# Mutational analysis of a minibinder against a Streptomyces transcriptional regulator

The target was a helix-turn-helix transcriptional regulator from Streptomyces.

Target sequence: MNRPPFSPDTARSARQDLGLSPHQVAEQMNACGVVVDIPLVHAWEAGEYRPTEDELFAIADVLWCRTKDLMGIESPRTLAEHRLVRQFSTDRLARSIGMDTARYERAEETNSWSGDGQQTSALLRVLDLTPLRLAQATGRPVAPQPAVPRQSRSTWSRGGPR

Starting minibinder sequence: MRKELLKLAKESGSEKVFEAQPGLKYKIRKAVQNEEYDELEKIFKELSNSEKIADKAIKLFEKYEFIEGVEFVEYFKKKYYGN

Computed backbone of the complex, before any changes:
Amino acid sequence: MNRPPFSPDTARSARQDLGLSPHQVAEQMNACGVVVDIPLVHAWEAGEYRPTEDELFAIADVLWCRTKDLMGIESPRTLAEHRLVRQFSTDRLARSIGMDTARYERAEETNSWSGDGQQTSALLRVLDLTPLRLAQATGRPVAPQPAVPRQSRSTWSRGGPR
Amino acid sequence: MRKELLKLAKESGSEKVFEAQPGLKYKIRKAVQNEEYDELEKIFKELSNSEKIADKAIKLFEKYEFIEGVEFVEYFKKKYYGN
């Protein structure tokens, strides 16, 4: 995927709700280390260009909104979309799960997952995924494991609501 | 989310610090993803002054699916107010 899905109307509405001008969005994105100019912000809102992944993540941070809303999707469906809504670059994600970046990127291109058990467990943890959602994202038949009651996860570093 | 978090900052007496931090969501996200706990501790100390404020922040971040924010506040809530 060359550039992520993007909803110009959602971005404009979120910006207007905060009372920010396109100039102020550009300023705040530059403060996040993502270099943009004012004409580019206008082009995004006009639907003339889509942001890159890094630009999308900064827009979501500056506008304080969910990345999936800016992407115009109800829920992520592909592996790439699951990573994007969590605002991970492929390199950062690959490092977090102990996988070579190029190998991870091929998994996204082919929508197939070939990580070992440790890499798979790390992916599920980092992206807050269930095995079912990973199977769905990689085009595999569902292997349902429903109705396993979960005791409260009392680890404070893992608060992921479902 | 920003407006609701600003109300929380007013409750904690940290509104001025909150308003002065452009890119706060970005800073929290990057620091959590990069495991920069010293930086996160500075942010926590500036913006939170009670367990009740931390609890409200967690619920707010959960509502908006800002998982890094939840992890950040839960960690330091335990450090400063837990056993």
């Amino acid at each position: 995927m060359n550039r992520p899905p993007f909803s110009p109307d959602t971005a404009r509405s979120a910006r207007q709700d905060l009372g920010l001008s396109p100039h102020q969005v550009a300023e705040q994105m530059n403060a996040c280390g993502v270099v943009v100019d004012i004409p580019l912000v206008h082009a995004w809102e006009a639907g003339e260009y889509r942001p890159t992944e890094d630009e999308l993540f900064a827009i979501a941070d500056v506008l304080w909104c969910r990345t999936k809303d800016l992407m115009g999707i109800e829920s992520p469906r592909t592996l790439a979309e699951h990573r994007l809504v969590r605002q991970f670059s492929t390199d950062r994600l690959a490092r977090s799960i102990g996988m070579d970046t190029a190998r991870y990127e091929r998994a996204e291109e082919t929508n197939s997952w070939s990580g070992d058990g440790q890499q798979t467990s790390a992916l599920l943890r980092v992206l807050d995924l269930t095995p079912l959602r990973l199977a769905q994202a990689t085009g595999r038949p569902v292997a349902p494991q429903p109705a396993v009651p979960r005791q409260s996860r009392s680890t404070w570093s893992r608060g992921g609501p479902r | 989310m920003r407006k609701e978090l600003l109300k929380l900052a007013k409750e904690s007496g940290s509104e001025k610090v909150f308003e002065a931090q452009p890119g706060l969501k970005y800073k929290i996200r990057k620091a959590v993803q990069n495991e920069e706990y010293d930086e996160l501790e500075k942010i926590f100390k500036e913006l939170s002054n009670s367990e009740k404020i931390a609890d409200k922040a967690i619920k707010l971040f959960e509502k908006y699916e800002f998982i890094e924010g939840v992890e950040f506040v839960e960690y330091f809530k335990k450090k400063y107010y837990g056993n």

All structures, and all judgements of how a mutation affected binding, were computed rather than measured.

## Round 1

The mutations p.Met1Glu/p.Glu62Gln/p.Ile67Val reduced predicted binding relative to the starting design, which remained the parent sequence. Binder Met1 had rested against target Trp64, whereas the charged Glu1 found no lasting partner. Binder Val67 still met target Arg86, and position 62 made no stable contact before or after. The binder shifted, its Arg2 and Phe18 leaving Trp64 as its Phe61 arrived. Disturbed packing around the tryptophan was a plausible cause, although no mutation was isolated.

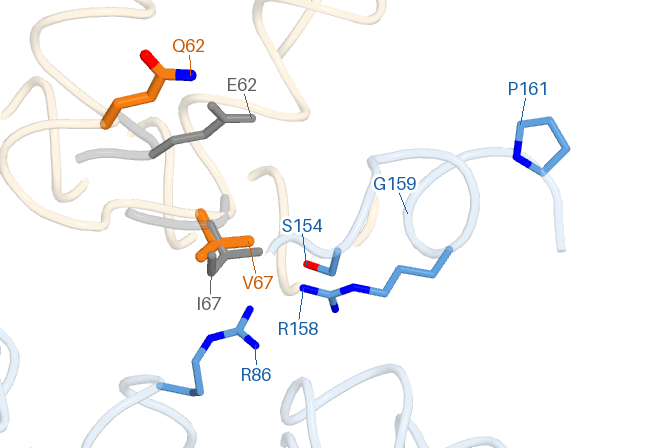
Mutations p.Ile67Val/p.Glu62Gln with target Arg86, Arg158 and Pro161, showing old side chains in gray, new ones in orange and target residues in blue. These views use one predicted model apiece and draw its polar contacts as dashes; the description keeps to bonds found in a majority of the models.

## Round 2

With p.Lys25Arg/p.Arg29Glu/p.Glu68Lys, predicted binding was far weaker, and no reliable complex was obtained. In the parent sequence, Lys25 and Arg29 of helix 3 formed salt bridges with target Asp61, while Glu68 of helix 6 paired with target Arg86. The charge reversals probably turned attraction into repulsion, but their effects could not be separated from that of Arg25.

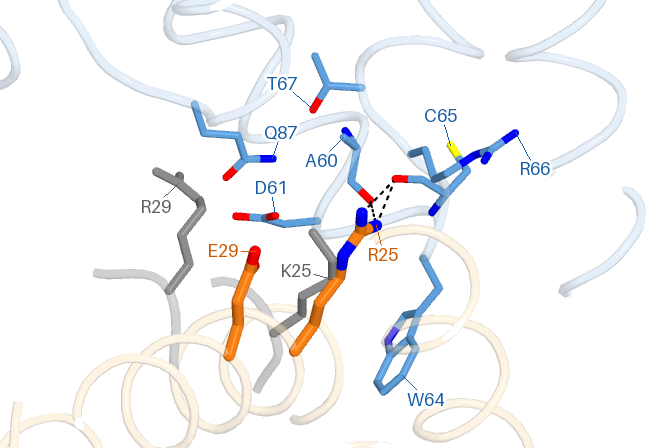
Mutations p.Lys25Arg/p.Arg29Glu with target Asp61, Trp64 and Gln87.

## Round 3

The single mutation p.Lys25Val scored far below the parent sequence. Lysine had packed against target Asp61 and Trp64, while its amino group paired with Asp61 and hydrogen-bonded to target Gln87. In a shifted complex, valine preserved only the packing, suggesting that the charged tip mattered.

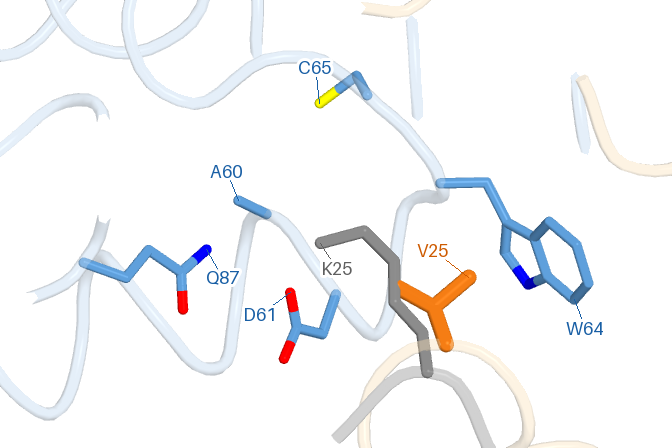
Mutation p.Lys25Val with target Asp61, Trp64 and Gln87.

## Round 4

After p.Asn34Arg, predicted binding was essentially unchanged, and the mutation was not kept. Binder Asn34, in helix 3, had only grazed target Arg92, and arginine made no persistent contact. The binder moved and lost hydrogen bonds to target Gln87 and the Arg86 backbone, so these bonds appeared dispensable.

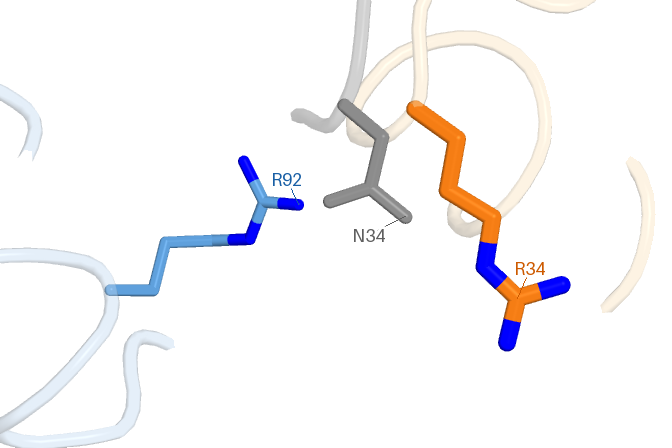
Mutation p.Asn34Arg with target Arg92.

## Round 5

Mutation p.Lys25Leu was predicted to diminish binding greatly. Leucine lay against target Asp61 and Trp64 in a displaced complex, but could form neither the salt bridge nor the bond to target Gln87. A longer hydrocarbon than valine's apparently did not compensate for the missing charge.

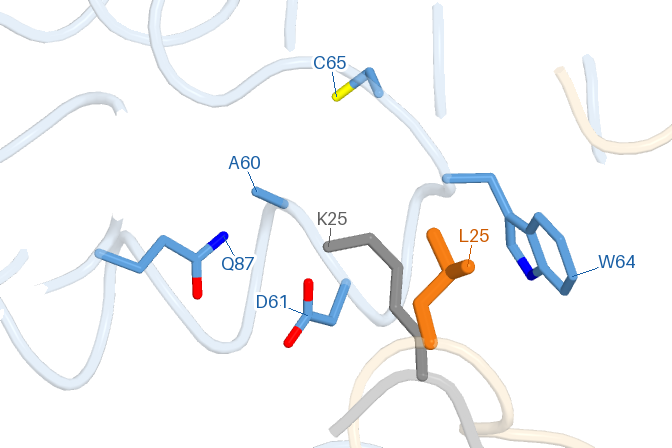
Mutation p.Lys25Leu with target Asp61, Trp64 and Gln87.

## Round 6

The p.Lys25Phe variant came out far behind in the prediction and could not be placed on the target with confidence. Phenylalanine removed the charge facing target Asp61, and its rigid ring may also have fitted poorly beside target Trp64.

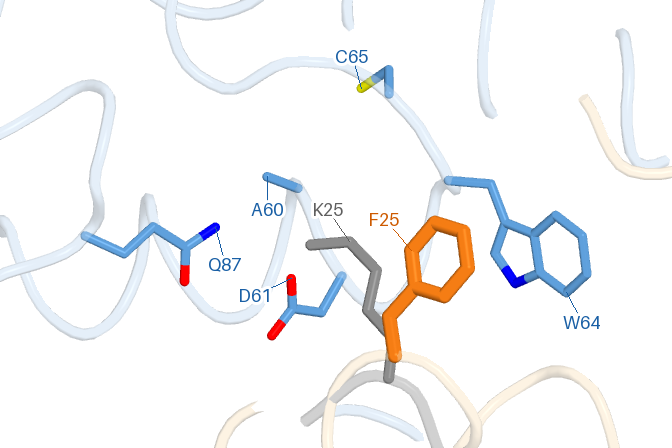
Mutation p.Lys25Phe with target Asp61, Trp64 and Gln87.

## Round 7

Truncation by p.Lys25Ala sharply reduced predicted binding. The binder repositioned, and alanine still touched target Asp61 and Trp64 without lysine's polar interactions. Because so small a residue also fared badly, crowding alone was unlikely to explain the losses here.

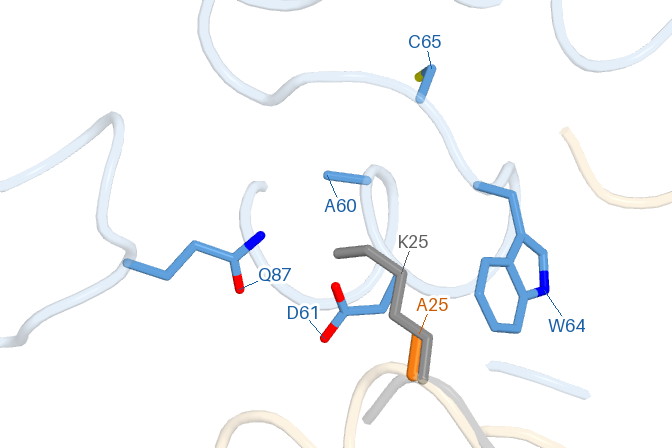
Mutation p.Lys25Ala with target Asp61, Trp64 and Gln87.

## Round 8

For p.Lys25Tyr, predicted binding was much weaker, with no trustworthy arrangement of the complex. Tyrosine's hydroxyl can donate a hydrogen bond, but the bulky, neutral ring was seemingly no substitute for an amine opposite target Asp61.

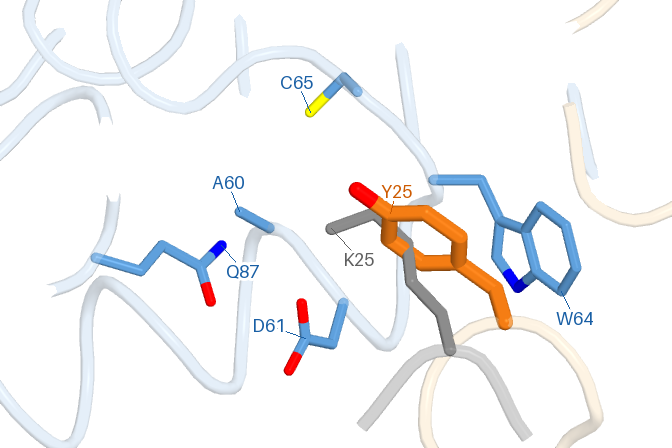
Mutation p.Lys25Tyr with target Asp61, Trp64 and Gln87.

## Round 9

In helix 1, p.Arg2Leu scored below the parent sequence. Arginine's long side chain had lain against target Leu18 and Trp64; leucine engaged neither, perhaps for lack of reach. As the complex rearranged, binder Met1, Leu5 and Phe18 also left Trp64. New contacts from binder Glu19 and Phe61 to that tryptophan, and from binder Asn34 to target Arg92, did not make up the difference.

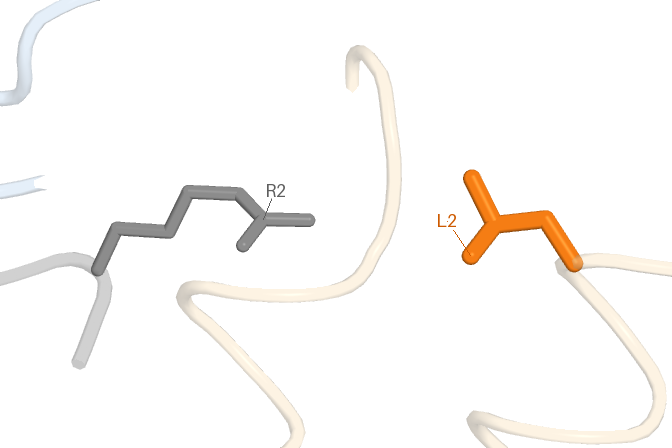
Mutation p.Arg2Leu, with the previous binder superimposed on the new pose.

## Round 10

Predicted binding was reduced by p.Met1Phe. Like methionine, the N-terminal phenylalanine contacted target Trp64, but binder Phe18 lost its own contact there, and binder Lys25 no longer bonded to target Gln87. Flexible methionine may have accommodated its neighbours more easily.

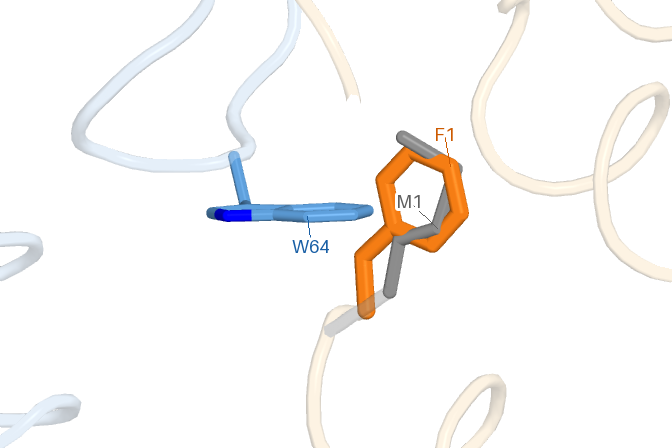
Mutation p.Met1Phe with target Trp64.

## Round 11

The p.Lys25Gln variant scored far below the parent sequence. Glutamine hydrogen-bonded to target Asp61, but the binder shifted, and neither its Gln25 nor its Leu24 packed against target Trp64. A neutral hydrogen bond thus seemed unable to replace the salt bridge.

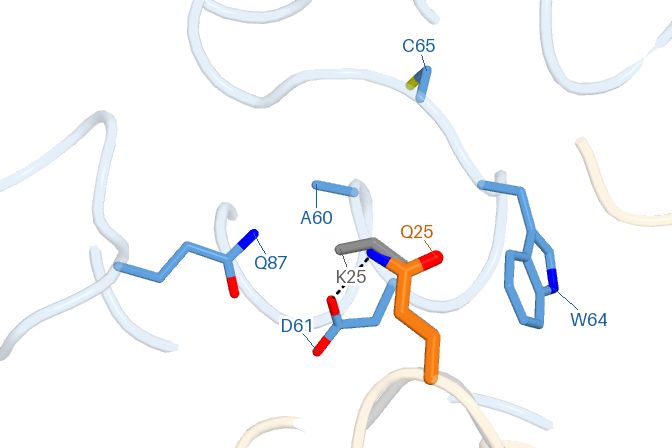
Mutation p.Lys25Gln with target Asp61, Trp64 and Gln87.

## Round 12

The loop mutation p.Glu65Met was predicted to diminish binding. Glutamate had formed salt bridges with target Arg66 and Lys68. Methionine stayed against Arg66 and reached target Val85 as the binder moved, but this basic patch appeared to prefer an opposite charge to added hydrophobic contact.

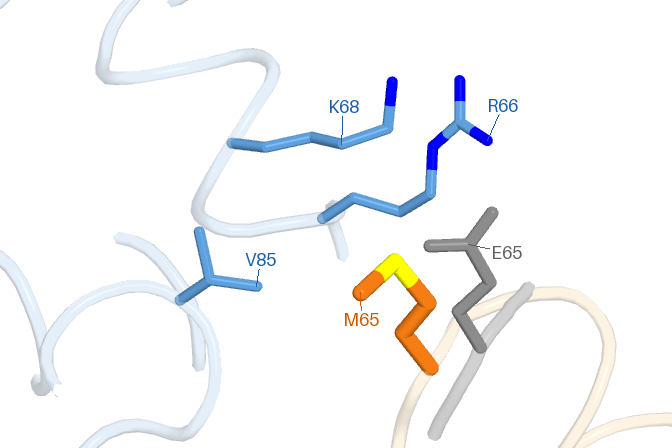
Mutation p.Glu65Met with target Arg66, Lys68 and Val85.

## Round 13

Together, p.Tyr26Trp/p.Glu65Lys/p.Glu68Gln came out far behind in the prediction. Binder Trp26, in helix 3, still covered target Cys32 and Asp61 but lacked tyrosine's hydrogen bond to the Cys32 backbone. Binder Lys65 brought positive charge to target Arg66 and abolished that position's salt bridges, while binder Gln68 exchanged a salt bridge with target Arg86 for a backbone hydrogen bond. Gains at target Arg92 and Pro161 did not compensate. Lost charge complementarity was a likely cause, though the individual contributions remained unresolved.

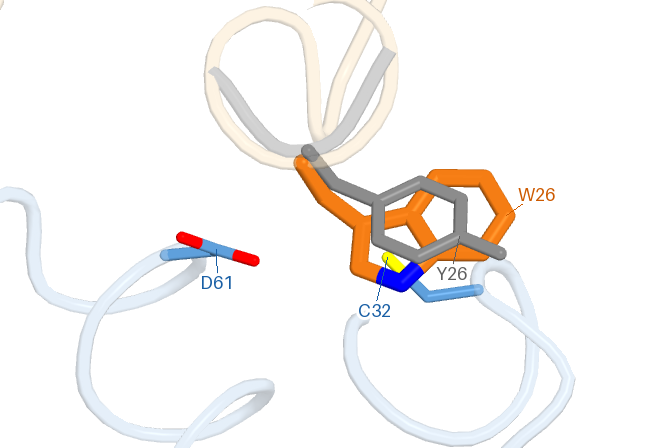
Mutation p.Tyr26Trp with target Cys32 and Asp61.

## Round 14

Introducing p.Arg2Met/p.Arg29Ser/p.Ile67Tyr made predicted binding far weaker and left the binder's placement uncertain. Serine lacked the length and charge with which binder Arg29 had engaged target Asp61 and Gln87. However, the other mutations replaced residues that had packed against target Leu18, Trp64 and Arg86, so serine could not be blamed alone.

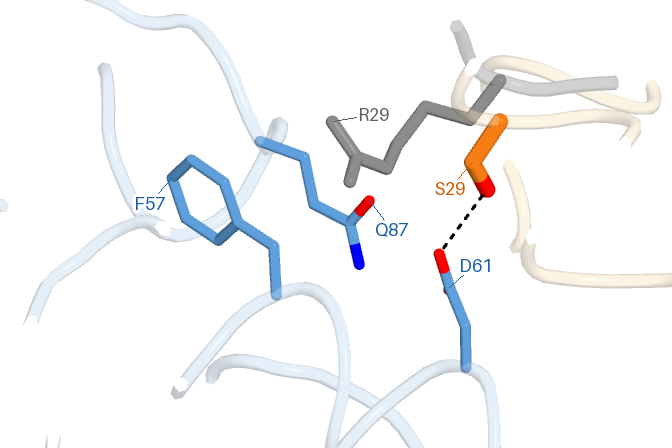
Mutation p.Arg29Ser with target Phe57, Asp61 and Gln87.

## Round 15

With p.Leu24Gly, predicted binding was reduced, and the starting design was still the parent sequence. Leucine had packed against target Trp64, which glycine scarcely reached, although binder Tyr37 gained contact with target Pro161. The lost hydrophobic surface probably mattered, and glycine may also have loosened helix 3.

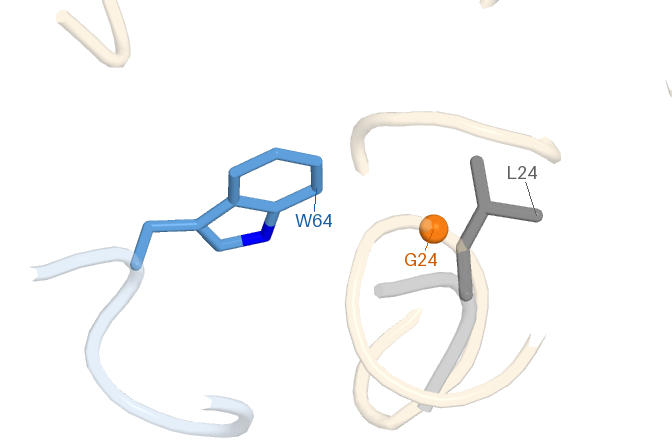
Mutation p.Leu24Gly with target Trp64.

## Round 16

Mutation p.Phe72Tyr improved predicted binding, and this variant became the parent sequence. Neither aromatic residue at this helix 6 position made sustained contact with the target. Elsewhere, binder Phe18 left target Trp64, and binder Gln33 lost its backbone hydrogen bond to target Arg92. The contacts therefore did not explain the gain.

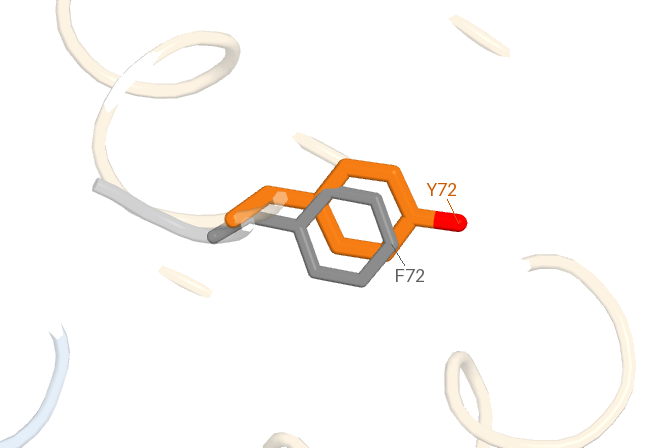
Mutation p.Phe72Tyr, with no target residue near enough to be shown.

## Round 17

Added to the Tyr72 design, p.Arg2Tyr/p.Gly23Asn/p.Glu74Lys was predicted to boost binding and was carried forward. Binder Tyr2 maintained the packing against target Leu18 and Trp64, a surface suited to an aromatic ring. Binder Asn23, in a loop, brushed target Ala31 and Cys32, whereas glycine had made no stable contact. Binder Lys74, in helix 6, lost glutamate's marginal contact with target Arg158. Binder Phe18 returned to Trp64, and the backbone of binder Pro22 gained a hydrogen bond to it. Better enclosure of the tryptophan may have contributed, but no single mutation could be credited.

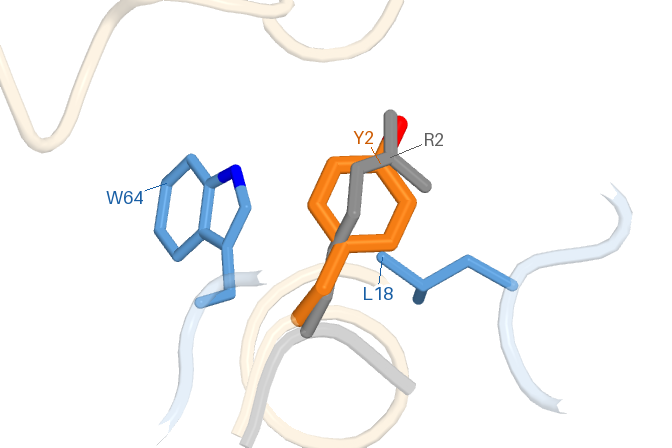
Mutation p.Arg2Tyr with target Leu18 and Trp64.

## The resulting design

The best design carried p.Arg2Tyr/p.Gly23Asn/p.Phe72Tyr/p.Glu74Lys. Its predicted binding was far stronger than that of the starting design, and its interface was modelled with confidence.

Final sequence: MYKELLKLAKESGSEKVFEAQPNLKYKIRKAVQNEEYDELEKIFKELSNSEKIADKAIKLFEKYEFIEGVEYVKYFKKKYYGN

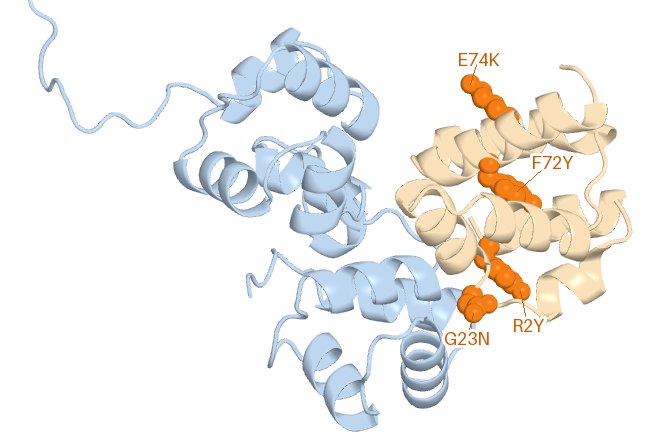
The final complex, with the target in pale blue, the binder in pale orange and side chains that differ from the start as orange spheres.

## What the predictions favored

The clearest preference was for lysine at binder position 25, combining a positive charge for target Asp61 with a slender chain against target Trp64. Every neutral replacement tested greatly reduced predicted binding, and arginine was never tested alone. The best design also kept Tyr26, Arg29 and Gln33 along helix 3, each hydrogen-bonding to the target backbone, although none was mutated in isolation.

Around target Trp64, the predictions favored a close-packed pocket of binder Met1, Leu5, Phe18 and Leu24, with a long or aromatic residue at position 2 that also reached target Leu18. Opposite the target's basic residues they favored acids: binder Glu65 for Arg66 and Lys68 and, less certainly, binder Glu68 for Arg86, beside the binder's hydrophobic Ile67. Binder Tyr72 was favored without an evident interface role. The changes to avoid, on these predictions, were neutralizing or reversing the paired charges and thinning the packing around target Trp64.